Student: How does a nanobody grip a surface that mixes acidic side chains with exposed aromatic rings? Burying a carboxylate without a partner is costly, while the rings favor nonpolar cover. Our target, ClpS from an Acidobacteriota bacterium, poses that problem.

Target sequence: MTQTITRKEREDRSLEEKAPLFNVVLLNDDDHSYDYVIEMLQKIFCFSWQQAYDHAVEVDFTGRTILITCGLEEAQFARDQVHSYGVDHRIPHCRGSMSAIIEPAEPSAS

Starting nanobody: QVQLQESGGGLVQAGGSLRLSCAASGSISSFYGAGWYRQAPGKQRELVAAIYGDVLRYYANSVKGRFTISRDNAANTVYLQMNSLKPEDTAVYYCNVKDKYGRLGSDSYWGQGTQVTVSS

Folding the sequences together gives this model.
């Protein structure tokens, strides 16, 4: 007695092995302090202080920094956490949270 | 208008020490944070050390244990003590300060740079 793997089951395995990855990218603005960014990144992503500081410097100087690379659902959740973190109370007239975007990641080289 | 006066650069033999100073004056009565950056010929500018608030300090791995950043709030001045200098520390060193809010993307104030040359 032999069992055949269905076409759908074989396709599902292939998709899992090649699932697309996405970058969650923090964008610069002039509405938030270094302290805000460090606190936010530590809380949302569990970064060490130095990891969070390095990201803050990169976004300040280059306009953007890649925070994580992950599957789409996790990326959407992380972006939404950035967008809901709130104002920087240290900054007069701060209008809201920082902005993050999601972009396709380059395939991993092997 | 903020003015930065960098000083303390020069020529030193390997193993020697230098102390860089960056004094802020003008319309800024205090600063929240400062960084020292360096740029060697043909290379990108890199962060060497930073100090934010009272206790937050960062050092690049290449300088940890050899360089110490400090500040004198009364003099509105930031220092970089550079010990055990190596030829690879040769670069123009730049000071950067941020206002009391420490905002990303906001007005950053940069000095003109001071040359540090470490001979073998």
């Amino acid at each position: 007695m032999t069992q055949t793997i269905t076409r759908k089951e074989r396709e599902d395995r292939s998709l899992e092995e090649k699932a697309p990855l996405f970058n969650v990218v923090l964008l610069n603005d002039d509405d938030h302090s270094y302290d805000y960014v460090i606190e936010m990144l530590q809380k949302i992503f569990c970064f060490s202080w130095q990891q969070a500081y390095d990201h803050a410097v990169e976004v300040d100087f280059t306009g953007r920094t890649i925070l994580i690379t992950c599957g789409l659902e996790e990326a959407q959740f992380a972006r939404d956490q950035v967008h809901s973190y709130g104002v920087d109370h240290r900054i007069p007239h701060c209008r809201g949270s920082m902005s993050a975007i999601i972009e396709p990641a380059e395939p991993s080289a092997s | 208008q903020v003015q930065l006066q960098e000083s303390g650069g020069g020529l030193v033999q390997a193993g020697g020490s230098l102390r860089l100073s960056c004094a802020a004056s003008g319309s800024i009565s205090s600063f929240y944070g400062a960084g020292w950056y360096r740029q060697a010929p043909g290379k990108q500018r890199e962060l060497v050390a930073a100090i934010y608030g009272d206790v937050l300090r960062y050092y690049a791995n290449s300088v940890k244990g050899r360089f110490t950043i400090s500040r004198d709030n009364a003099a509105n001045t930031v220092y970089l003590q550079m010990n055990s200098l190596k030829p690879e520390d040769t670069a123009v060193y730049y000071c950067n300060v941020k206002d009391k809010y420490g905002r990303l993307g906001s007005d950053s104030y940069w000095g003109q740079g001071t040359q540090v040359t470490v001979s073998s």

Tutor: Every structure and outcome here comes from a prediction model, with nothing measured in an assay. Numbering is sequential along each chain, without an antibody scheme, and all replacements are in the binder.

Student: In the first round, does K98R+S106I outperform the starting design?

Tutor: No, it is predicted to underperform. The binder's CDR3 Lys98 forms a salt bridge with target Asp60 and rests against target Tyr34, while Ser106 grazes target Asp30. The variant cannot be placed confidently. Arginine keeps the charge but changes its geometry, and isoleucine adds nonpolar bulk near an acid; either might interfere.

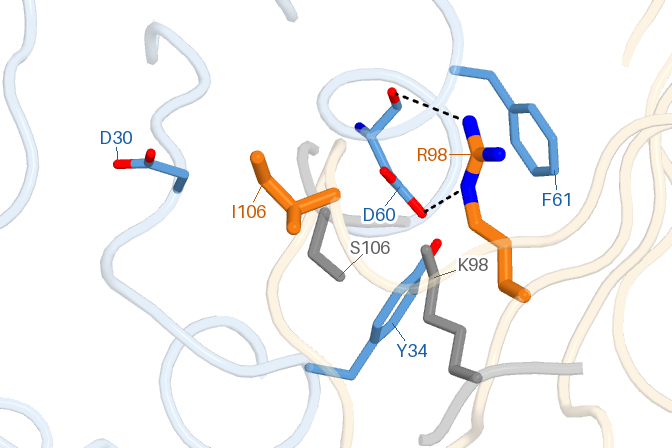
K98R+S106I near target Asp30, Tyr34, Asp60 and Phe61, with old side chains gray, new ones orange and target residues blue. These views use one predicted model apiece and draw its polar contacts as dashes; the text counts only contacts that most of the models share.

Student: Y52W+K98H+Y101I: good idea or bad for binding?

Tutor: Bad; predicted binding drops. CDR2 Tyr52 lies against target Tyr34 and Tyr53, and CDR3 Tyr101 against target Ile91 and Pro92. No reliable pose emerges. Shorter and mostly neutral, histidine would poorly replace the lysine's salt bridge, though reshaping either ring could also matter.

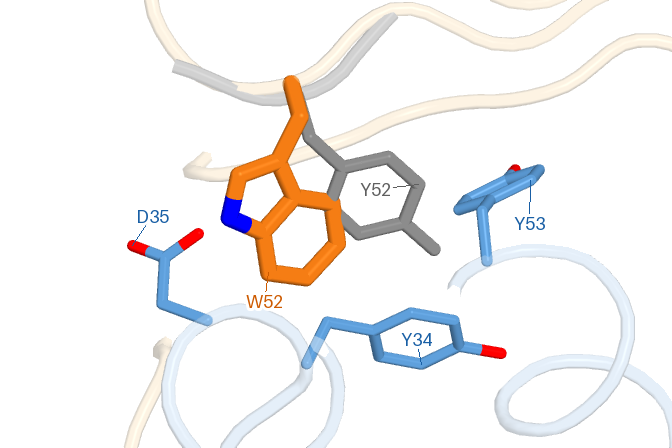
Y52W, overlaid on the earlier pose, with target Tyr34, Asp35 and Tyr53.

Student: Should Y32F+Y58N+G105S be considered a downgrade?

Tutor: Yes, a predicted downgrade, with uncertain placement. Phenylalanine lacks the hydroxyl of CDR1 Tyr32, which hydrogen-bonds to target Asp35. Asparagine removes the CDR2 ring covering target Trp49, Gln50 and Tyr53. Serine may crowd the backbone bond from CDR3 Gly105 to target Asp60.

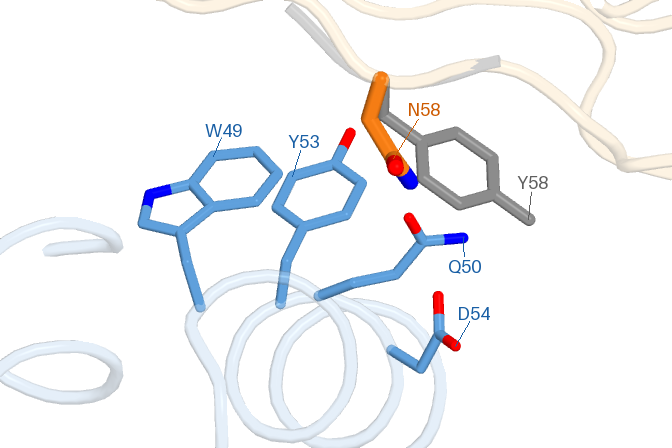
Y58N, overlaid on the earlier pose, with target Trp49, Gln50, Tyr53 and Asp54.

Student: Does Y101W+L104N reduce affinity?

Tutor: Yes, in the prediction, and no dependable pose remains. CDR3 Leu104 nestles among target Ser33, Tyr34, Val37 and Asp60, its backbone bonded to target His32. Polar asparagine probably suits that niche less well, although the larger ring at 101 may contribute.

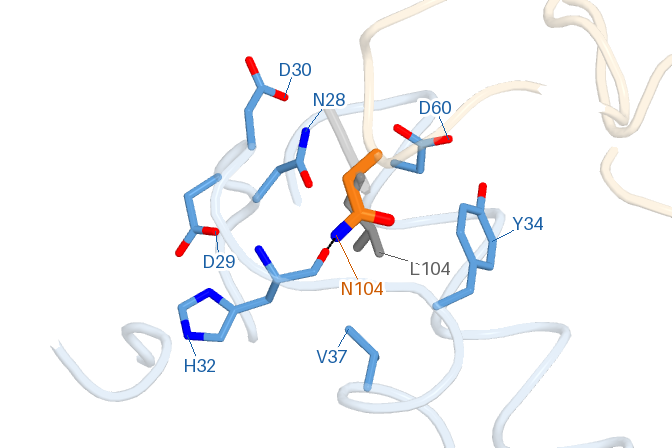
L104N with target His32, Tyr34, Val37 and Asp60.

Student: Classify the effect of Y52R+D54E+S106G on binding: increased, decreased or unchanged?

Tutor: Increased, as modelled, so this becomes the running best. Arg52 keeps the contact with target Tyr34 but not Tyr53, and neither Glu54 nor Gly106 has a steady partner. The pose shifts. Framework Leu47 moves from target Tyr53 to Phe61 and Thr62, framework Tyr37 gains a hydrogen bond to the target's Phe61 backbone, and binder Tyr32 leaves target Asp35. This reseating may explain the gain, but no single replacement can be credited.

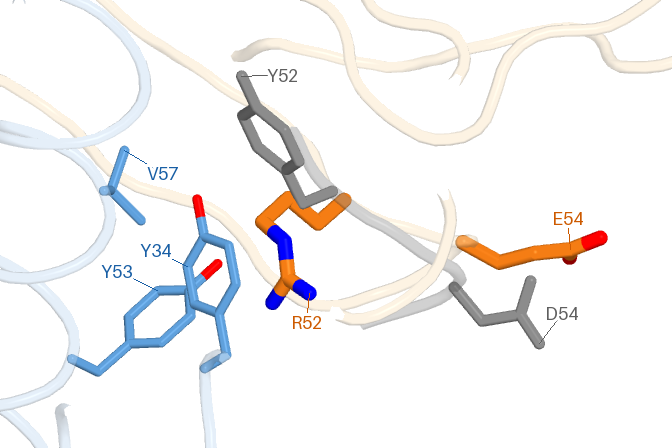
Y52R+D54E, with the old binder overlaid on the new pose, near target Tyr34, Tyr53 and Val57.

Student: Does N96F+R103F do anything to binding?

Tutor: Yes, it greatly weakens predicted binding and leaves the pose unresolved. In CDR3, Asn96 skims target Phe61 and Arg103 leans on target Ile91. Rings might seem suitable for those partners, but they may fit poorly, and a positive charge disappears near an acidic loop.

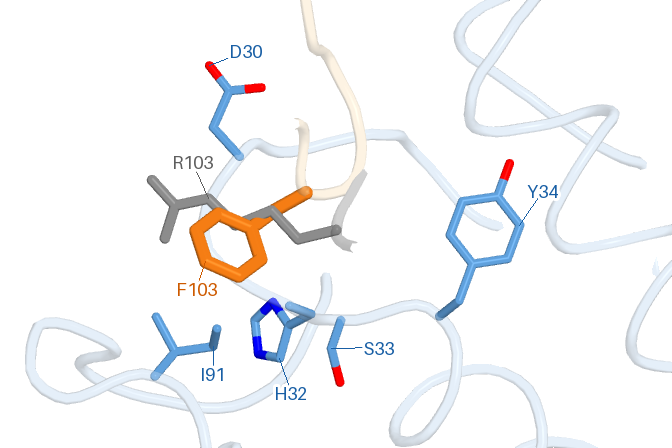
R103F with target Asp30, His32, Tyr34 and Ile91.

Student: Does G33Y+R57W outperform the running best?

Tutor: No, it is predicted to fall far short, with no convincing placement. CDR1 Gly33 has no steady target contact, and CDR2 Arg57 only brushes target Gln50 and Tyr53. Those contacts explain little; large rings might distort the loops.

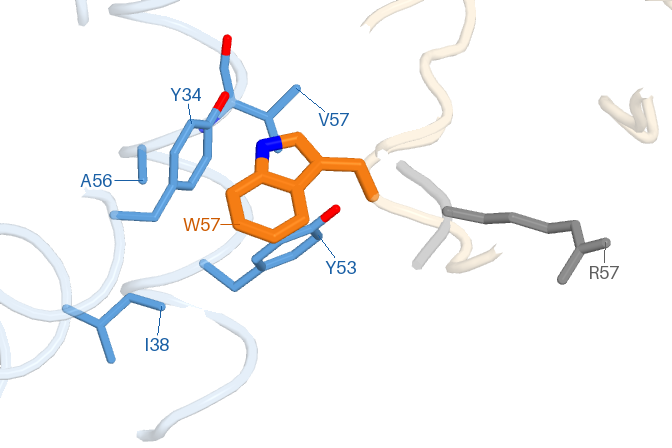
R57W, overlaid on the earlier pose, with target Tyr34, Tyr53 and Val57.

Student: R57M+G102A+G105R: good idea or bad?

Tutor: Bad; computed binding drops sharply and the pose becomes uncertain. Binder Arg57 is peripheral, but CDR3 Gly102 bonds to the target's Tyr34 backbone, and Gly105 to target Asp60. Such close approaches may need glycine's small size and flexibility, even where an arginine would complement the charge.

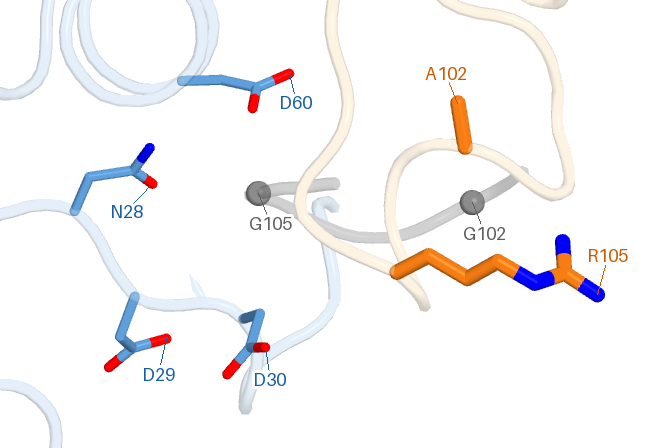
G105R+G102A, overlaid on the earlier pose, with target Asn28, Asp29, Asp30 and Asp60.

Student: Is S30N+R57T a downgrade?

Tutor: No, a predicted upgrade, and the new running best. CDR1 position 30 has no steady partner before or after. Binder Thr57 still brushes target Gln50 and Tyr53, and now Asp54 too. Such faint contacts do not explain the improvement.

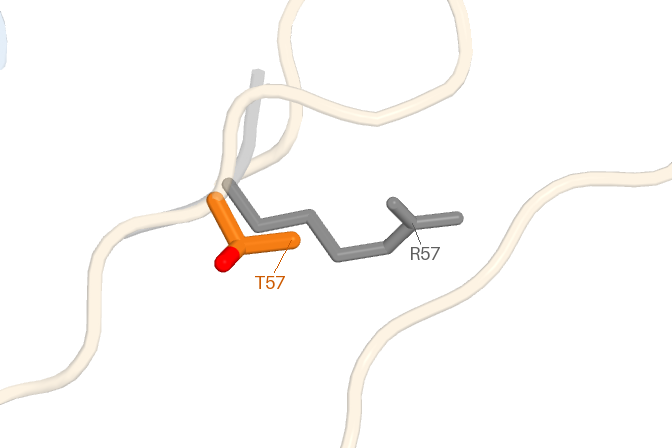
R57T, with no target residue close enough to draw.

Student: Does G33S+T57Q+N96D reduce affinity?

Tutor: Yes, predicted affinity falls steeply, without a trustworthy pose. Binder Gly33 and Asn96 both graze target Phe61, while Thr57 sits at the rim. Serine may crowd that ring, or aspartate may add an unwelcome charge facing an acidic surface.

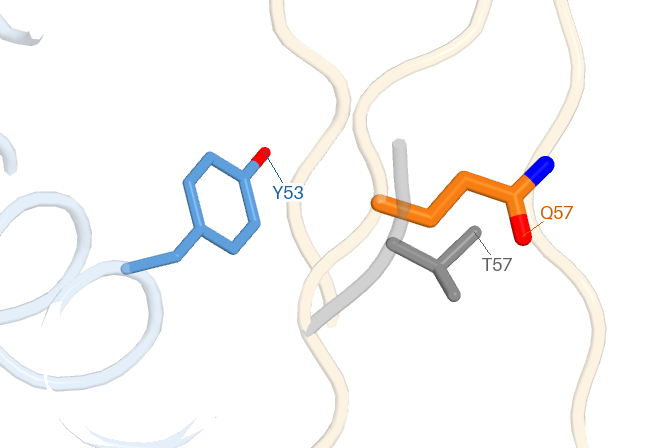
T57Q with target Tyr53.

Student: How would you classify Y32G+K100R+L104I?

Tutor: As a large predicted increase, making it the running best. Binder Tyr32 has no steady contact by now, nor does its replacement. CDR3 Lys100 had none either, but Arg100 forms a salt bridge with target Asp30. Ile104 retains leucine's backbone bond and contacts with target Tyr34, Val37 and Asp60, and also presses against target Asp29 and His32. Binder Gly106 gains a backbone bond to Asp30. A closer fit to the acidic loop plausibly underlies the combined gain.

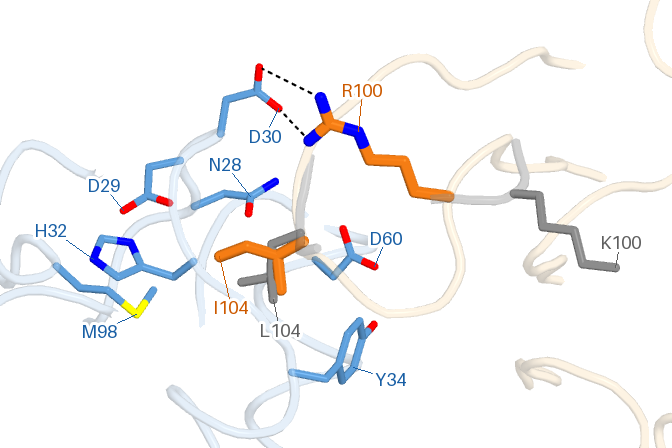
L104I+K100R with target Asp29, Asp30, His32, Tyr34 and Asp60.

Student: Does A34R+Y58L change binding at all?

Tutor: Yes, modelled binding is much weaker. CDR1 position 34 only skims target Phe61 either way. Binder Tyr58 now lies along target Asp54, Val57 and Glu58, hydrogen-bonding to Glu58; leucine keeps the packing but loses that bond. Binder Leu56 trades its backbone bond to target Tyr53 for packing, and Arg52 loses its regained contact with that ring. The lost hydrogen bonds may matter, though Arg34 cannot be excluded.

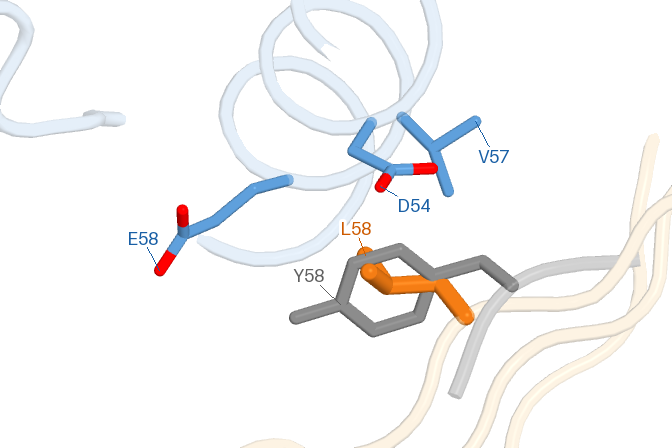
Y58L with target Asp54, Val57 and Glu58.

Student: Does G33E+T57R+G105N outperform the running best?

Tutor: No, it is predicted to do far worse, and cannot be placed reliably. Binder Thr57 only grazes target Tyr53, but Gly33 near target Phe61 and Gly105, bonded to target Asp60, both acquire side chains. Crowding is plausible, as with earlier replacements of these glycines, though none is tested alone.

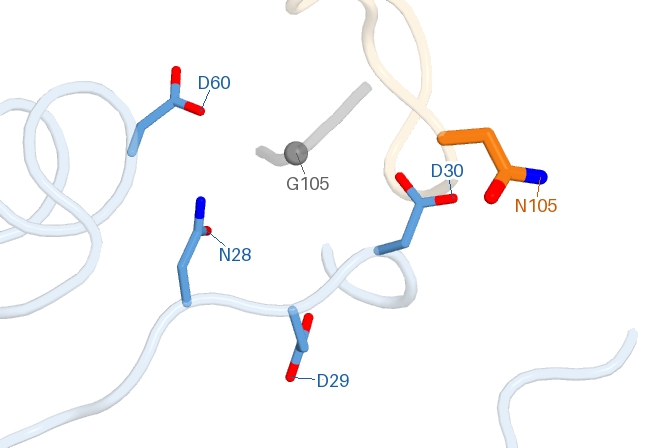
G105N, overlaid on the earlier pose, with target Asn28, Asp29, Asp30 and Asp60.

Student: G35M+R52Q+R100S: good idea or bad?

Tutor: Bad; expected binding plunges, with no settled pose. Serine cannot reproduce Arg100's salt bridge to target Asp30. Glutamine may cover target Tyr34 and Tyr53 less well than Arg52, and methionine adds bulk where CDR1 Gly35 skims target Phe61.

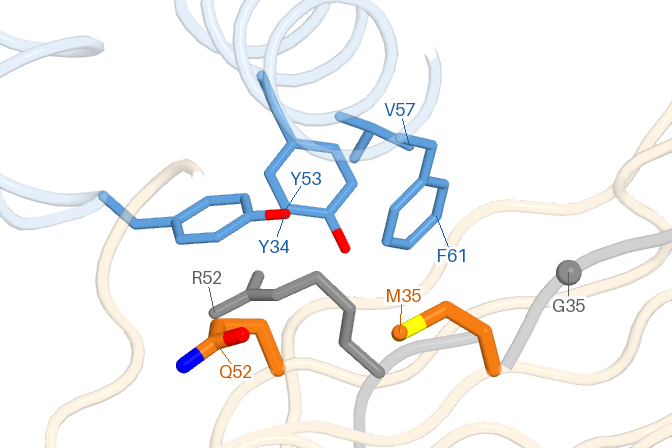
R52Q+G35M with target Tyr34, Tyr53, Val57 and Phe61.

Student: Is Y58M+K98T+R103M a downgrade?

Tutor: Yes, a large predicted one, with the pose in doubt. Binder Tyr58 bonds to target Glu58, Lys98 to Asp60's side chain and backbone, and Arg103 to Asp30's backbone. Removing a hydroxyl and both positive charges probably leaves this acidic face short of partners.

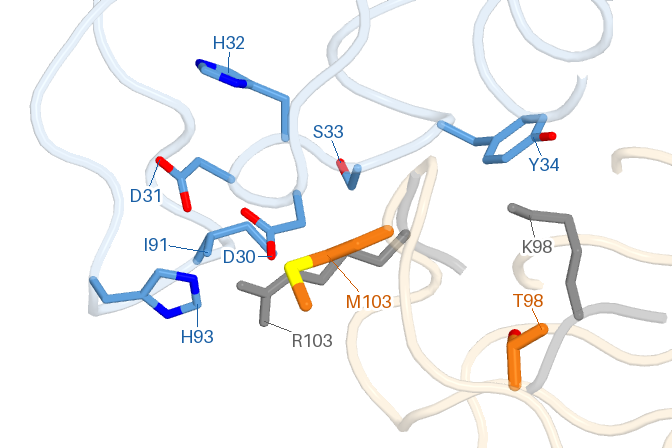
R103M+K98T with target Asp30, His32, Tyr34 and Ile91.

Student: Does Y58N+I104Y reduce affinity?

Tutor: Yes, greatly, according to the model, which finds no secure placement. Asparagine probably cannot span target Asp54, Val57 and Glu58 as binder Tyr58 does, and tyrosine may overfill Ile104's niche beside target His32 and Tyr34.

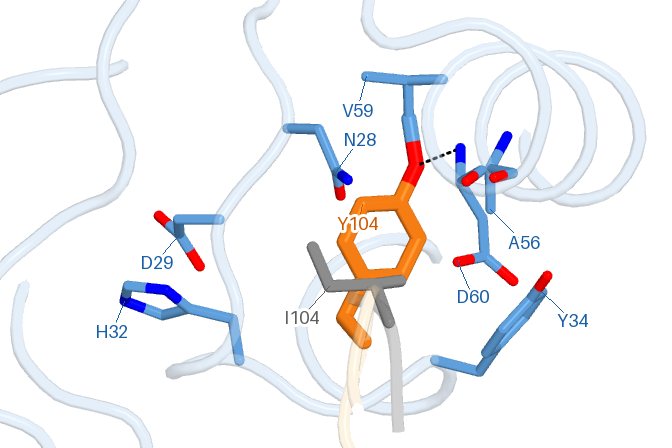
I104Y with target Asp29, His32, Tyr34 and Asp60.

Student: Which design is best overall?

Tutor: The one from round eleven, carrying Y52R+D54E+S106G, S30N+R57T and Y32G+K100R+L104I. Its interface is confidently modelled, and its predicted binding is far better than the start's.

Final sequence: QVQLQESGGGLVQAGGSLRLSCAASGSISNFGGAGWYRQAPGKQRELVAAIRGEVLTYYANSVKGRFTISRDNAANTVYLQMNSLKPEDTAVYYCNVKDRYGRIGGDSYWGQGTQVTVSS

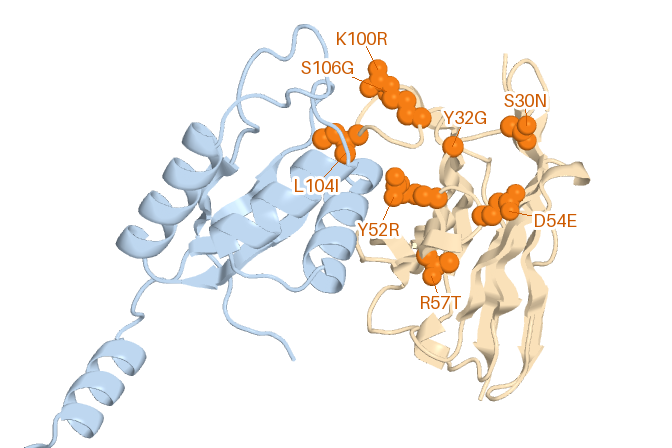
The final complex, with the target pale blue, the binder pale orange and side chains that differ from the start as orange spheres.

Student: So what does this target want from a binder?

Tutor: The predictions favor a CDR3 that pairs with the target's acids: Lys98 with Asp60, Arg100 with Asp30, and Arg103 with Asp30's backbone. They favor a medium aliphatic side chain at binder position 104, and glycines at 102, 105 and 106, whose backbones hydrogen-bond to the target.

Outside that loop, the binder's Tyr37, Leu47 and Ala50 cover target Phe61, Arg52 lies against target Tyr34 and Tyr53, and Tyr58 offers a ring for packing and a hydroxyl for target Glu58.

The predictions discourage removing those positive charges, enlarging the small binder residues near target Phe61 or glycines 102 and 105, replacing Tyr58, and putting asparagine or tyrosine at 104. Because replacements come in groups, and most weaker variants lack a reliable pose, each preference remains an inference.